Client: The target is a DUF1491 domain-containing protein from Acuticoccus.

Target sequence: MPRLRAQVWVDAYIRRCRAAGAYVSISRRGDESAGAVFIECLHADGVDLYGPRMREDGARAFERILERVPGFEVAERIEREAKFDSDLWLVTVEDREGRVFLMDDEVG

Starting nanobody, numbered sequentially: QVQLQESGGGLVQAGGSLRLSCAASGSIASMLGMDWDRQAPGKQRELVATIYRLGWTNYADSVKGRFTISRDNAKNTVYLQMNSLKPEDTAVYYCNARPPSGSTPSGYYWGQGTQVTVSS

Structure prediction before any mutation:
């Protein structure tokens, strides 16, 4: 079963966040088709970073790889990831309560 | 593109107060967050305080109740009011800002830092 193109998934995720009242933007644009997606969540207690997780069915899923860290740590991590994958996307969500707006089957 | 410049650091006795300022060369109203970080010699950089675009704030446990972050969007300046200073607060203090969106350059704008030294 084909996986959604990165652009399509990101656009749908942005609409989901905005419908829930969160502010969201694309901080780094990646490859429209196969780009890996990272999600940065700015919230009152710090910054979380979600990175891609493998699923056997090929659907996009995520794991939290940094939790409640200073924003500069997320920036440094993304720089390291981009050295290996220059096609990555970074989506930034602002939500005071730390909601990430991922479905249960999208989080490992 | 946006430059940040810290000021207000210096030498102060324990128990004293300082107010740091971070002047931006452009608008700060749309920045997703603005932070004060600090780094003492031989130690890792640590977050001190954050003020987010939407108005909420966060503080390191070590400074809660003593430090206050605030901003004045009309003056494009962020402040750190530091009260009841302790020798452990001695560090270089950095201001940084996260822009609202920026495929390039990604990441934070950084100031040059201002030294705070608290004598016992």
């Amino acid at each position: 079963m084909p996986r959604l193109r990165a652009q399509v998934w990101v656009d749908a995720y942005i609409r989901r966040c905005r419908a829930a009242g969160a502010y969201v933007s694309i901080s780094r644009r990646g490859d429209e088709s196969a780009g890996a997606v990272f999600i940065e969540c700015l919230h009152a207690d710090g910054v979380d970073l979600y990175g891609p997780r493998m699923r056997e069915d090929g659907a996009r899923a995520f794991e939290r790889i940094l939790e409640r860290v200073p924003g500069f740590e997320v920036a440094e991590r993304i720089e390291r990831e981009a050295k290996f994958d220059s096609d990555l996307w970074l989506v930034t969500v602002e939500d005071r309560e730390g909601r990430v707006f991922l479905m249960d089957d999208e989080v490992g | 593109q946006v430059q940040l410049q810290e000021s207000g650091g210096g030498l102060v006795q324990a128990g004293g107060s300082l107010r740091l300022s971070c002047a931006a060369s452009g608008s700060i109203a749309s920045m997703l967050g603005m932070d004060w970080d600090r780094q003492a010699p031989g130690k890792q950089r640590e977050l001190v305080a954050t003020i987010y675009r939407l108005g909420w704030t966060n503080y390191a446990d070590s400074v809660k109740g003593r430090f206050t972050i605030s901003r004045d969007n009309a003056k494009n300046t962020v402040y750190l009011q530091m009260n009841s200073l302790k020798p452990e607060d001695t560090a270089v203090y950095y201001c940084n800002a996260r822009p609202p969106s920026g495929s390039t350059p990604s990441g934070y704008y950084w100031g040059q830092g201002t030294q705070v030294t608290v004598s016992s």

Consultant: Every structure and binding effect here comes from computation, not experiment.

Client: The first trial is Y52S+L54W+Y108L. Binder Y52 rests against target L42 and H43, hydrogen-bonding to the H43 backbone. Binder L54 meets target Y23, and Y108 covers target G71 and A75. What happens?

Consultant: Computed binding goes down sharply, with no reliable pose to inspect. Removing aromatic rings while enlarging position 54 may spoil the fit. The starting design remains the parent, the best so far, on which the next trial builds.

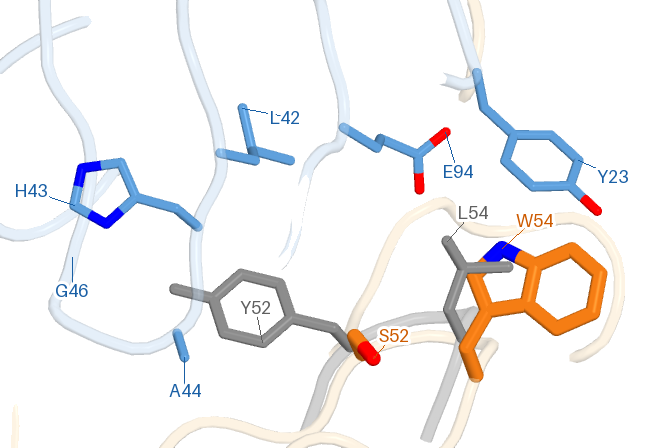
Y52S+L54W overlaid on the parent's pose near target Y23, L42 and H43, with old side chains gray, new ones orange and target residues blue. Only one of the repeated predictions is pictured each time, with dashes for its possible hydrogen bonds; the text counts only contacts that most of the models share.

Client: What about L32Q+Y52Q+R98F? Binder L32 touches target L42 and T92, sharing L42 with Y52. Binder R98 hydrogen-bonds to target S27 and T92 and forms a salt bridge with E40.

Consultant: Computed binding falls steeply, and the complex is uncertain. Glutamines probably suit the hydrophobic target L42 poorly, while phenylalanine cannot replace arginine's polar bonds.

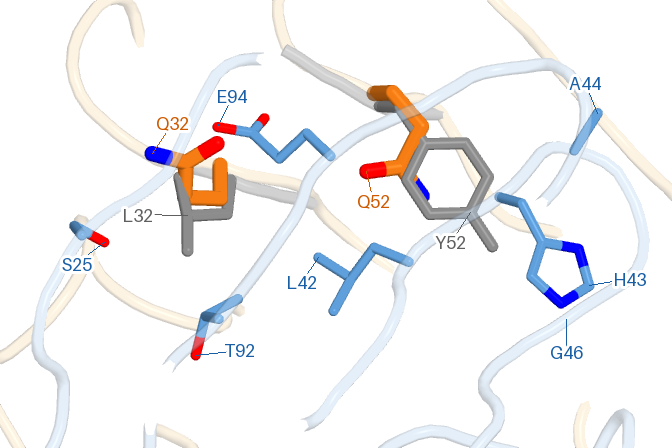
L32Q+Y52Q on the parent's pose, near target L42, H43 and T92.

Client: And Y52E+N58D+S103N? Binder Y52 lies against target L42 and H43, and N58 hydrogen-bonds to the target backbone at A44 and D45. In CDR3, S103 has no steady partner.

Consultant: Predicted binding drops far, leaving no dependable pose. The new negative charges may be repelled by target D45 and E94.

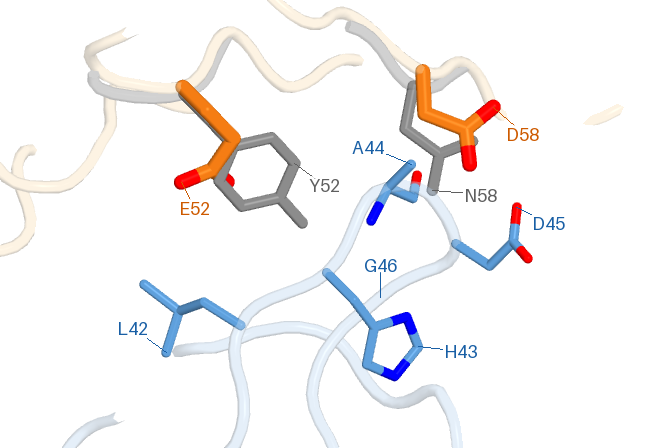
Y52E+N58D on the parent's pose, beside target L42, A44 and D45.

Client: How does L32V+Y52R+N58I fare? Binder L32 and Y52 share target L42, while N58 holds the target's A44–D45 loop.

Consultant: Computed binding goes down. Binder V32 keeps its contacts, but I58 touches target A44 without hydrogen bonding. Binder R52 pairs with target E94, while binder R53 loses that salt bridge and R98 loses its bonds to target S27 and T92. The new bridge apparently just replaces an old one.

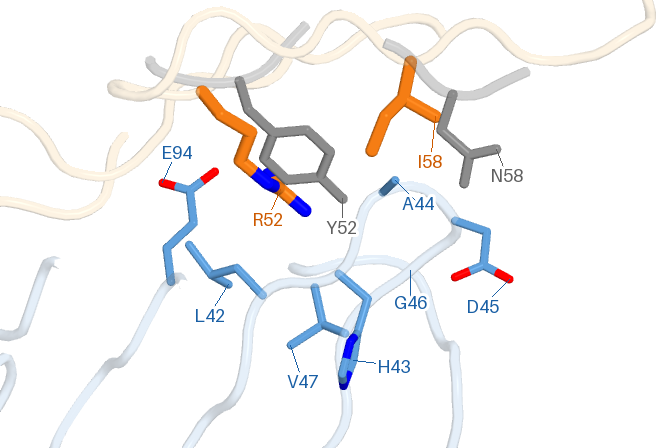
Y52R+N58I with target L42, A44, D45 and E94.

Client: Next is L54I+W56E+S101F. Binder L54 touches target Y23, W56 spans target H43, A44, D95 and R96, and S101 grazes target I26.

Consultant: The computed loss is large, and the binder cannot be placed reliably. A plausible cause is trading tryptophan's broad surface for a negative charge beside target D95.

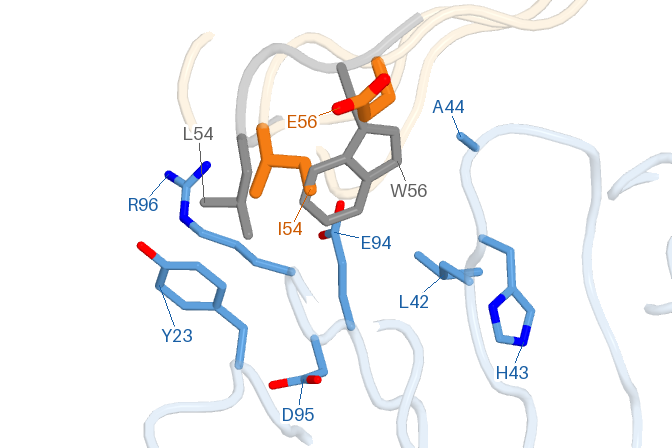
L54I+W56E with target Y23, H43, D95 and R96.

Client: What of N58Y+R98F+S106E? Binder N58 bonds to target A44 and D45, and R98 to target S27, E40 and T92. Binder S106 has no regular contact.

Consultant: Computed binding goes far down, without a trustworthy pose. Bulky rings may fit these polar sites badly, and phenylalanine offers target E40 no hydrogen bond.

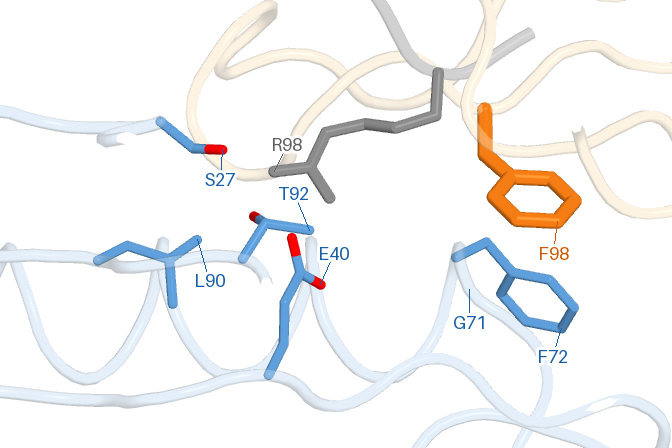
R98F with target S27, E40 and T92.

Client: And Y52F+R98H+G102L? Binder Y52 bonds to the target's H43 backbone, R98 pairs with target E40, and G102 brushes target I26 and S27.

Consultant: Computed binding goes up greatly, making this the parent. Binder F52 gives up the hydrogen bond but nestles against target L42, G46 and V47, and H98 hydrogen-bonds to target E40. Binder L102 lies against target strand residue S27, with a hydrogen bond between their backbones. Better nonpolar fit and backbone pairing may both help, though no mutation is tested alone.

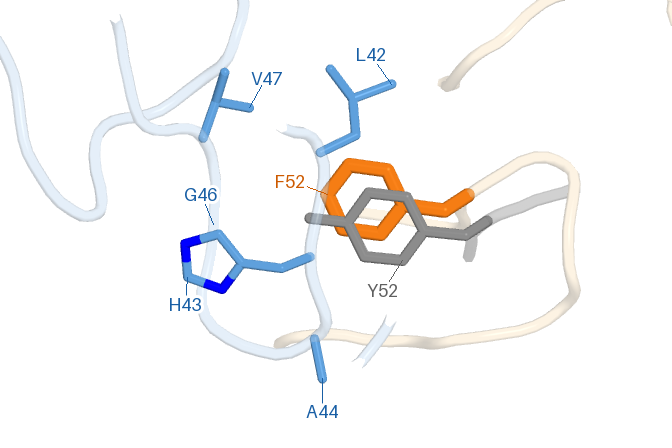
Y52F with target L42, H43, G46 and V47.

Client: What does D35N+T57I+N58R do? Binder D35 skims target G71 and F72, T57 skims target A44, and N58 bonds to the target's D45 backbone.

Consultant: Computed binding is essentially unchanged, so the parent stays. Binder R58 bonds to the target backbone at D45, R68 and V69, while N35 and I57 offer little contact. The extra bonds bring no evident gain, perhaps because immobilizing arginine has a cost.

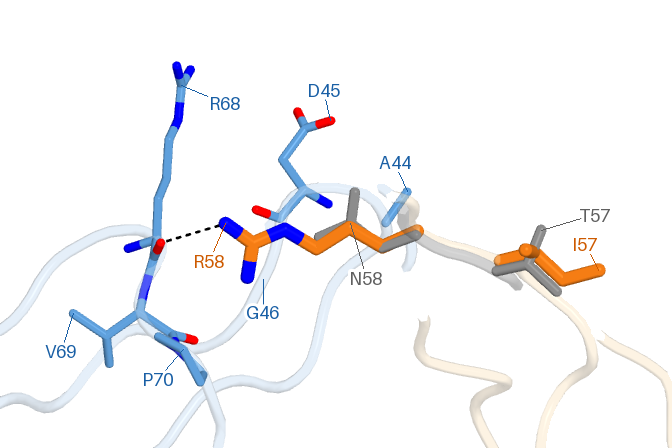
T57I+N58R with target A44, D45, R68 and V69.

Client: Then comes L32S+F52L+L54T. Binder L32 meets target T92, F52 meets target L42, G46 and V47, and L54 meets target Y23.

Consultant: Predicted binding falls heavily, and no convincing pose emerges. Shrinking these side chains together probably removes too much hydrophobic surface.

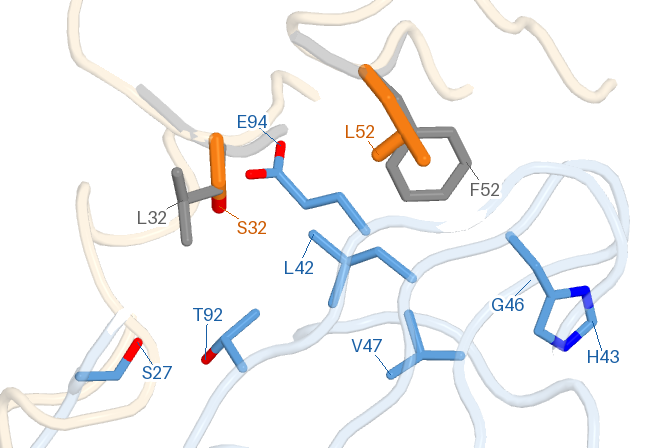
L32S+F52L on the parent's pose, near target L42, V47 and T92.

Client: How about G33S+S101T+Y108F? Binder G33 has no steady contact, and S101 grazes target S27. Binder Y108 covers target G71, F72 and A75, bonding to the G71 backbone.

Consultant: Computed binding goes up, and all three mutations carry forward. Binder F108 retains target G71 and A75 without the hydrogen bond, while S33 and T101 add no contacts. This nonpolar helix surface may prefer a ring without a hydroxyl, but the contacts do not settle the cause.

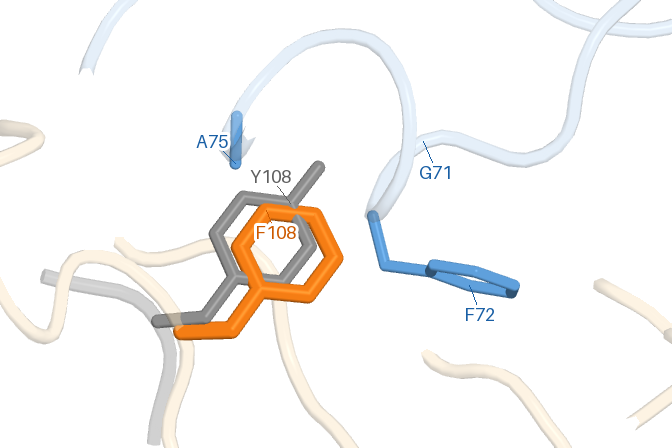
Y108F with target G71, F72 and A75.

Client: And L32I+F52R+F108Y? Binder L32 touches target L42 and T92, F52 touches target L42, H43 and G46, and F108 touches target G71 and A75.

Consultant: Computed binding drops sharply. Binder I32 loses target L42, and Y108 bonds to target E40. Binder R52 bonds to the target's H43 backbone and E94, while binder W56 and R53 lose those respective bonds. Arginine again seems to compete with its neighbors.

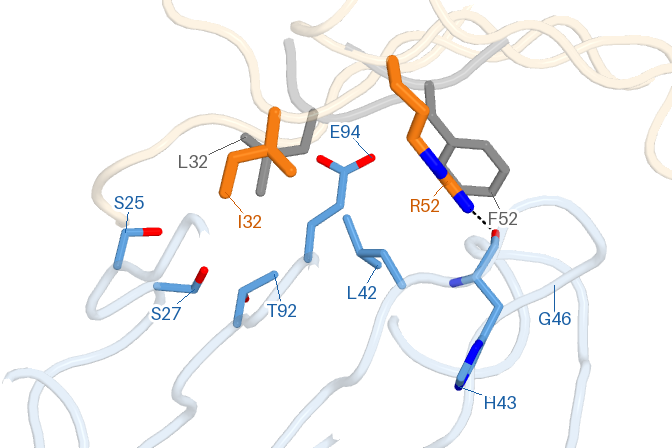
L32I+F52R with target L42, H43, T92 and E94.

Client: What follows from D35F+L102N+F108W? Binder D35 brushes target G71 and F72, L102 pairs with target S27, and F108 rests on target G71 and A75.

Consultant: A large fall in computed binding, with the pose unresolved. Bigger rings may crowd the target helix, and asparagine may not reproduce leucine's packing.

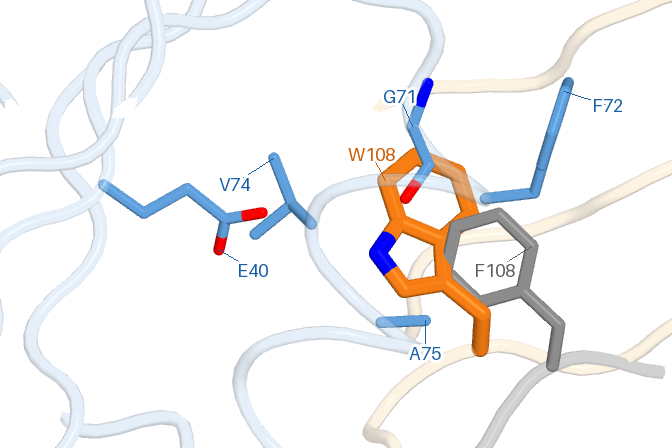
F108W with target G71, F72 and A75.

Client: Consider R53N+T104R+P105N. Binder R53 forms the salt bridge with target E94, while T104 and P105 lightly touch target R28 and E79, respectively.

Consultant: Predicted binding goes down steeply, and the placement is unreliable. Losing the bridge is a likely contributor, and the new arginine may repel target R28.

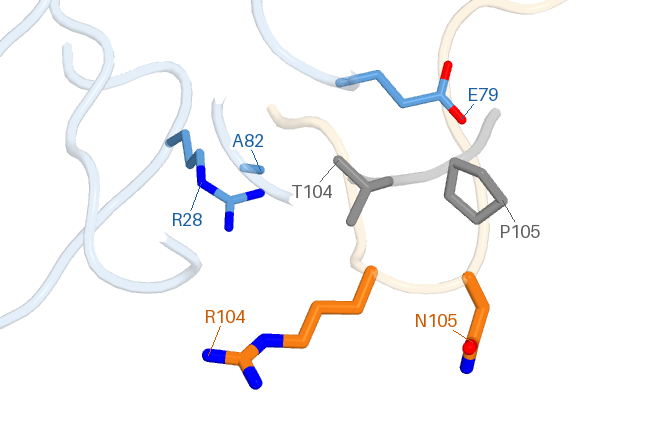
T104R+P105N on the parent's pose, near target R28, E79 and A82.

Client: And R53Y+L54M+T104Q? Binder R53 pairs with target E94, L54 contacts target Y23 and E94, and T104 grazes target R28.

Consultant: Computed binding is much lower. Binder Y53 and M54 both touch target Y23 and bond through their backbones to E94, while Q104 still grazes target R28. Binder W56 and N58 lose their bonds to the target backbone. The new neutral contacts seem a poor substitute for the charge pair and those bonds.

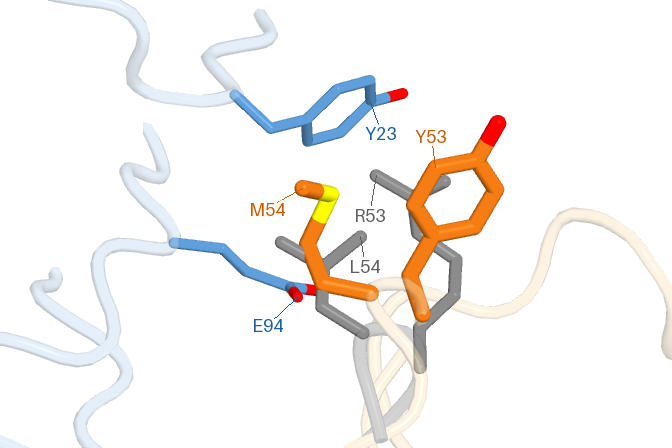
R53Y+L54M with target Y23 and E94.

Client: What about L54V+H98N+L102N? Binder L54 lies against target Y23 and E94, H98 bonds to target E40, and L102 pairs with target S27.

Consultant: Computed binding plunges, and no pose is credible. The shorter side chains at 54 and 98 may fail to reach their partners, while position 102 loses hydrophobic surface.

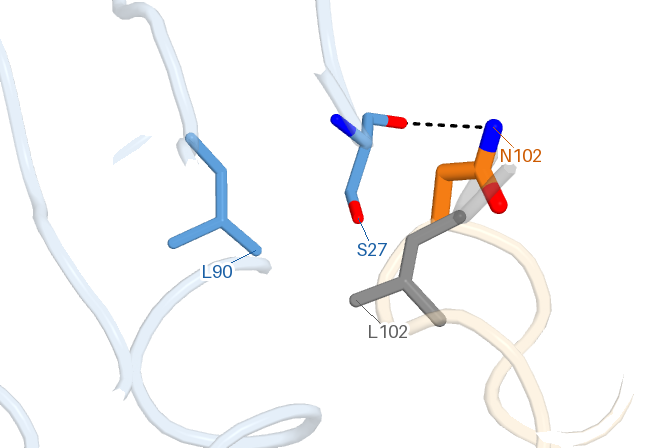
L102N with target S27 and L90.

Client: Next is F52D+N58Q+T104P. Binder F52 covers target L42, H43 and G46, N58 bonds to target D45, and T104 skims target R28.

Consultant: Modelled binding goes far down, with no clear docking arrangement. Aspartate against target L42 is probably costly, though the longer amide or rigid proline could contribute.

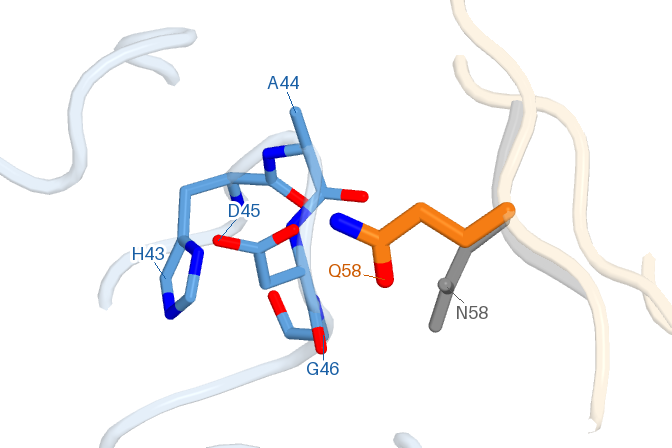
N58Q on the parent's pose, beside target A44 and D45.

Client: How does L32Y+W56Y+F108H do? Binder L32 meets target L42 and T92, and F108 meets target G71 and A75. Binder W56 bonds to target H43 and also contacts A44 and E94 through R96.

Consultant: Computed binding decreases greatly, leaving the geometry uncertain. Aromatic character alone seems insufficient: tyrosine may be too bulky at 32 or too small at 56, and histidine too polar at 108.

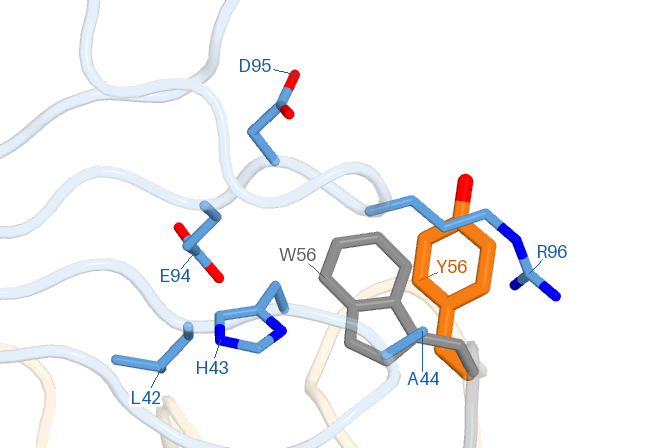
W56Y on the parent's pose, near target H43, A44, D95 and R96.

Client: And M31F+D35N+T104G? Binder M31 has no stable contact, D35 brushes target G71 and F72, and T104 brushes target R28.

Consultant: Computed binding goes up, and this becomes the parent. None of the new residues touches the target steadily. Elsewhere, binder F52 gains target V47, N58 bonds to the target's A44 backbone, and D37 loses target F72. Any benefit is presumably indirect, perhaps through loop shape.

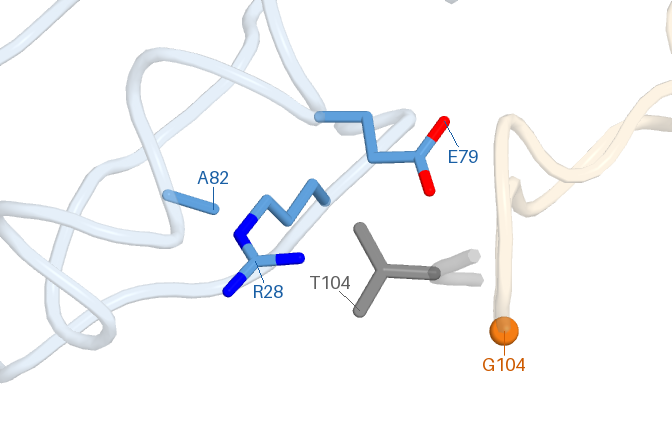
T104G with target R28, E79 and A82.

Client: What about T57Y+T101R+F108L? Binder T57 grazes target A44, T101 grazes target I26 and S27, and F108 covers target G71, F72 and A75.

Consultant: Computed binding goes down. Binder Y57 and R101 remain peripheral, and L108 keeps only target A75. Binder F52 and N58 also lose contacts, despite gains at L32, D37 and R45. Leucine probably covers the helix less well than phenylalanine.

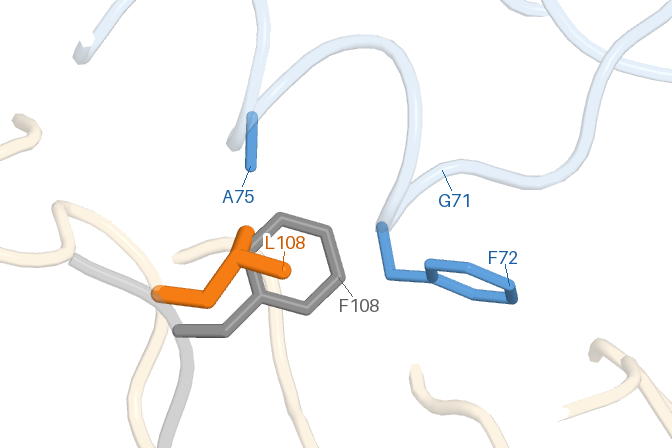
F108L with target G71, F72 and A75.

Client: Which design is best overall?

Consultant: The one carrying M31F+G33S+D35N+Y52F+R98H+S101T+G102L+T104G+Y108F. Its predicted binding is far above the start, and its interface is modelled confidently.

Final sequence: QVQLQESGGGLVQAGGSLRLSCAASGSIASFLSMNWDRQAPGKQRELVATIFRLGWTNYADSVKGRFTISRDNAKNTVYLQMNSLKPEDTAVYYCNAHPPTLSGPSGFYWGQGTQVTVSS

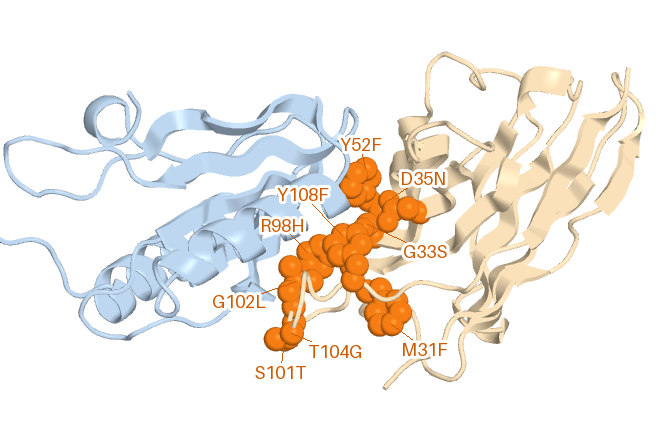
The final complex, with the target pale blue, the binder pale orange and side chains differing from the start as orange spheres.

Client: So what does this target want from a binder?

Consultant: The mutations come in groups, so individual preferences are inferred. The predictions favor binder L32 and F52 as hydrophobic cover for target L42. In CDR2, they also favor positive R53 against target E94, nonpolar L54 against target Y23, broad W56 across target H43, D95 and R96, and a hydrogen-bond donor at 58 for the target's A44–D45 loop.

In CDR3, they favor a polar partner such as H98 for target E40, L102 along target S27, and F108 on the target helix, where binder S106 and W110 also meet F72.

They disfavor designs with charged or small residues at binder position 52, a neutral 53, phenylalanine at 98 or asparagine at 102. Extra hydrogen bonds and salt bridges need not improve computed binding, especially when they displace existing ones.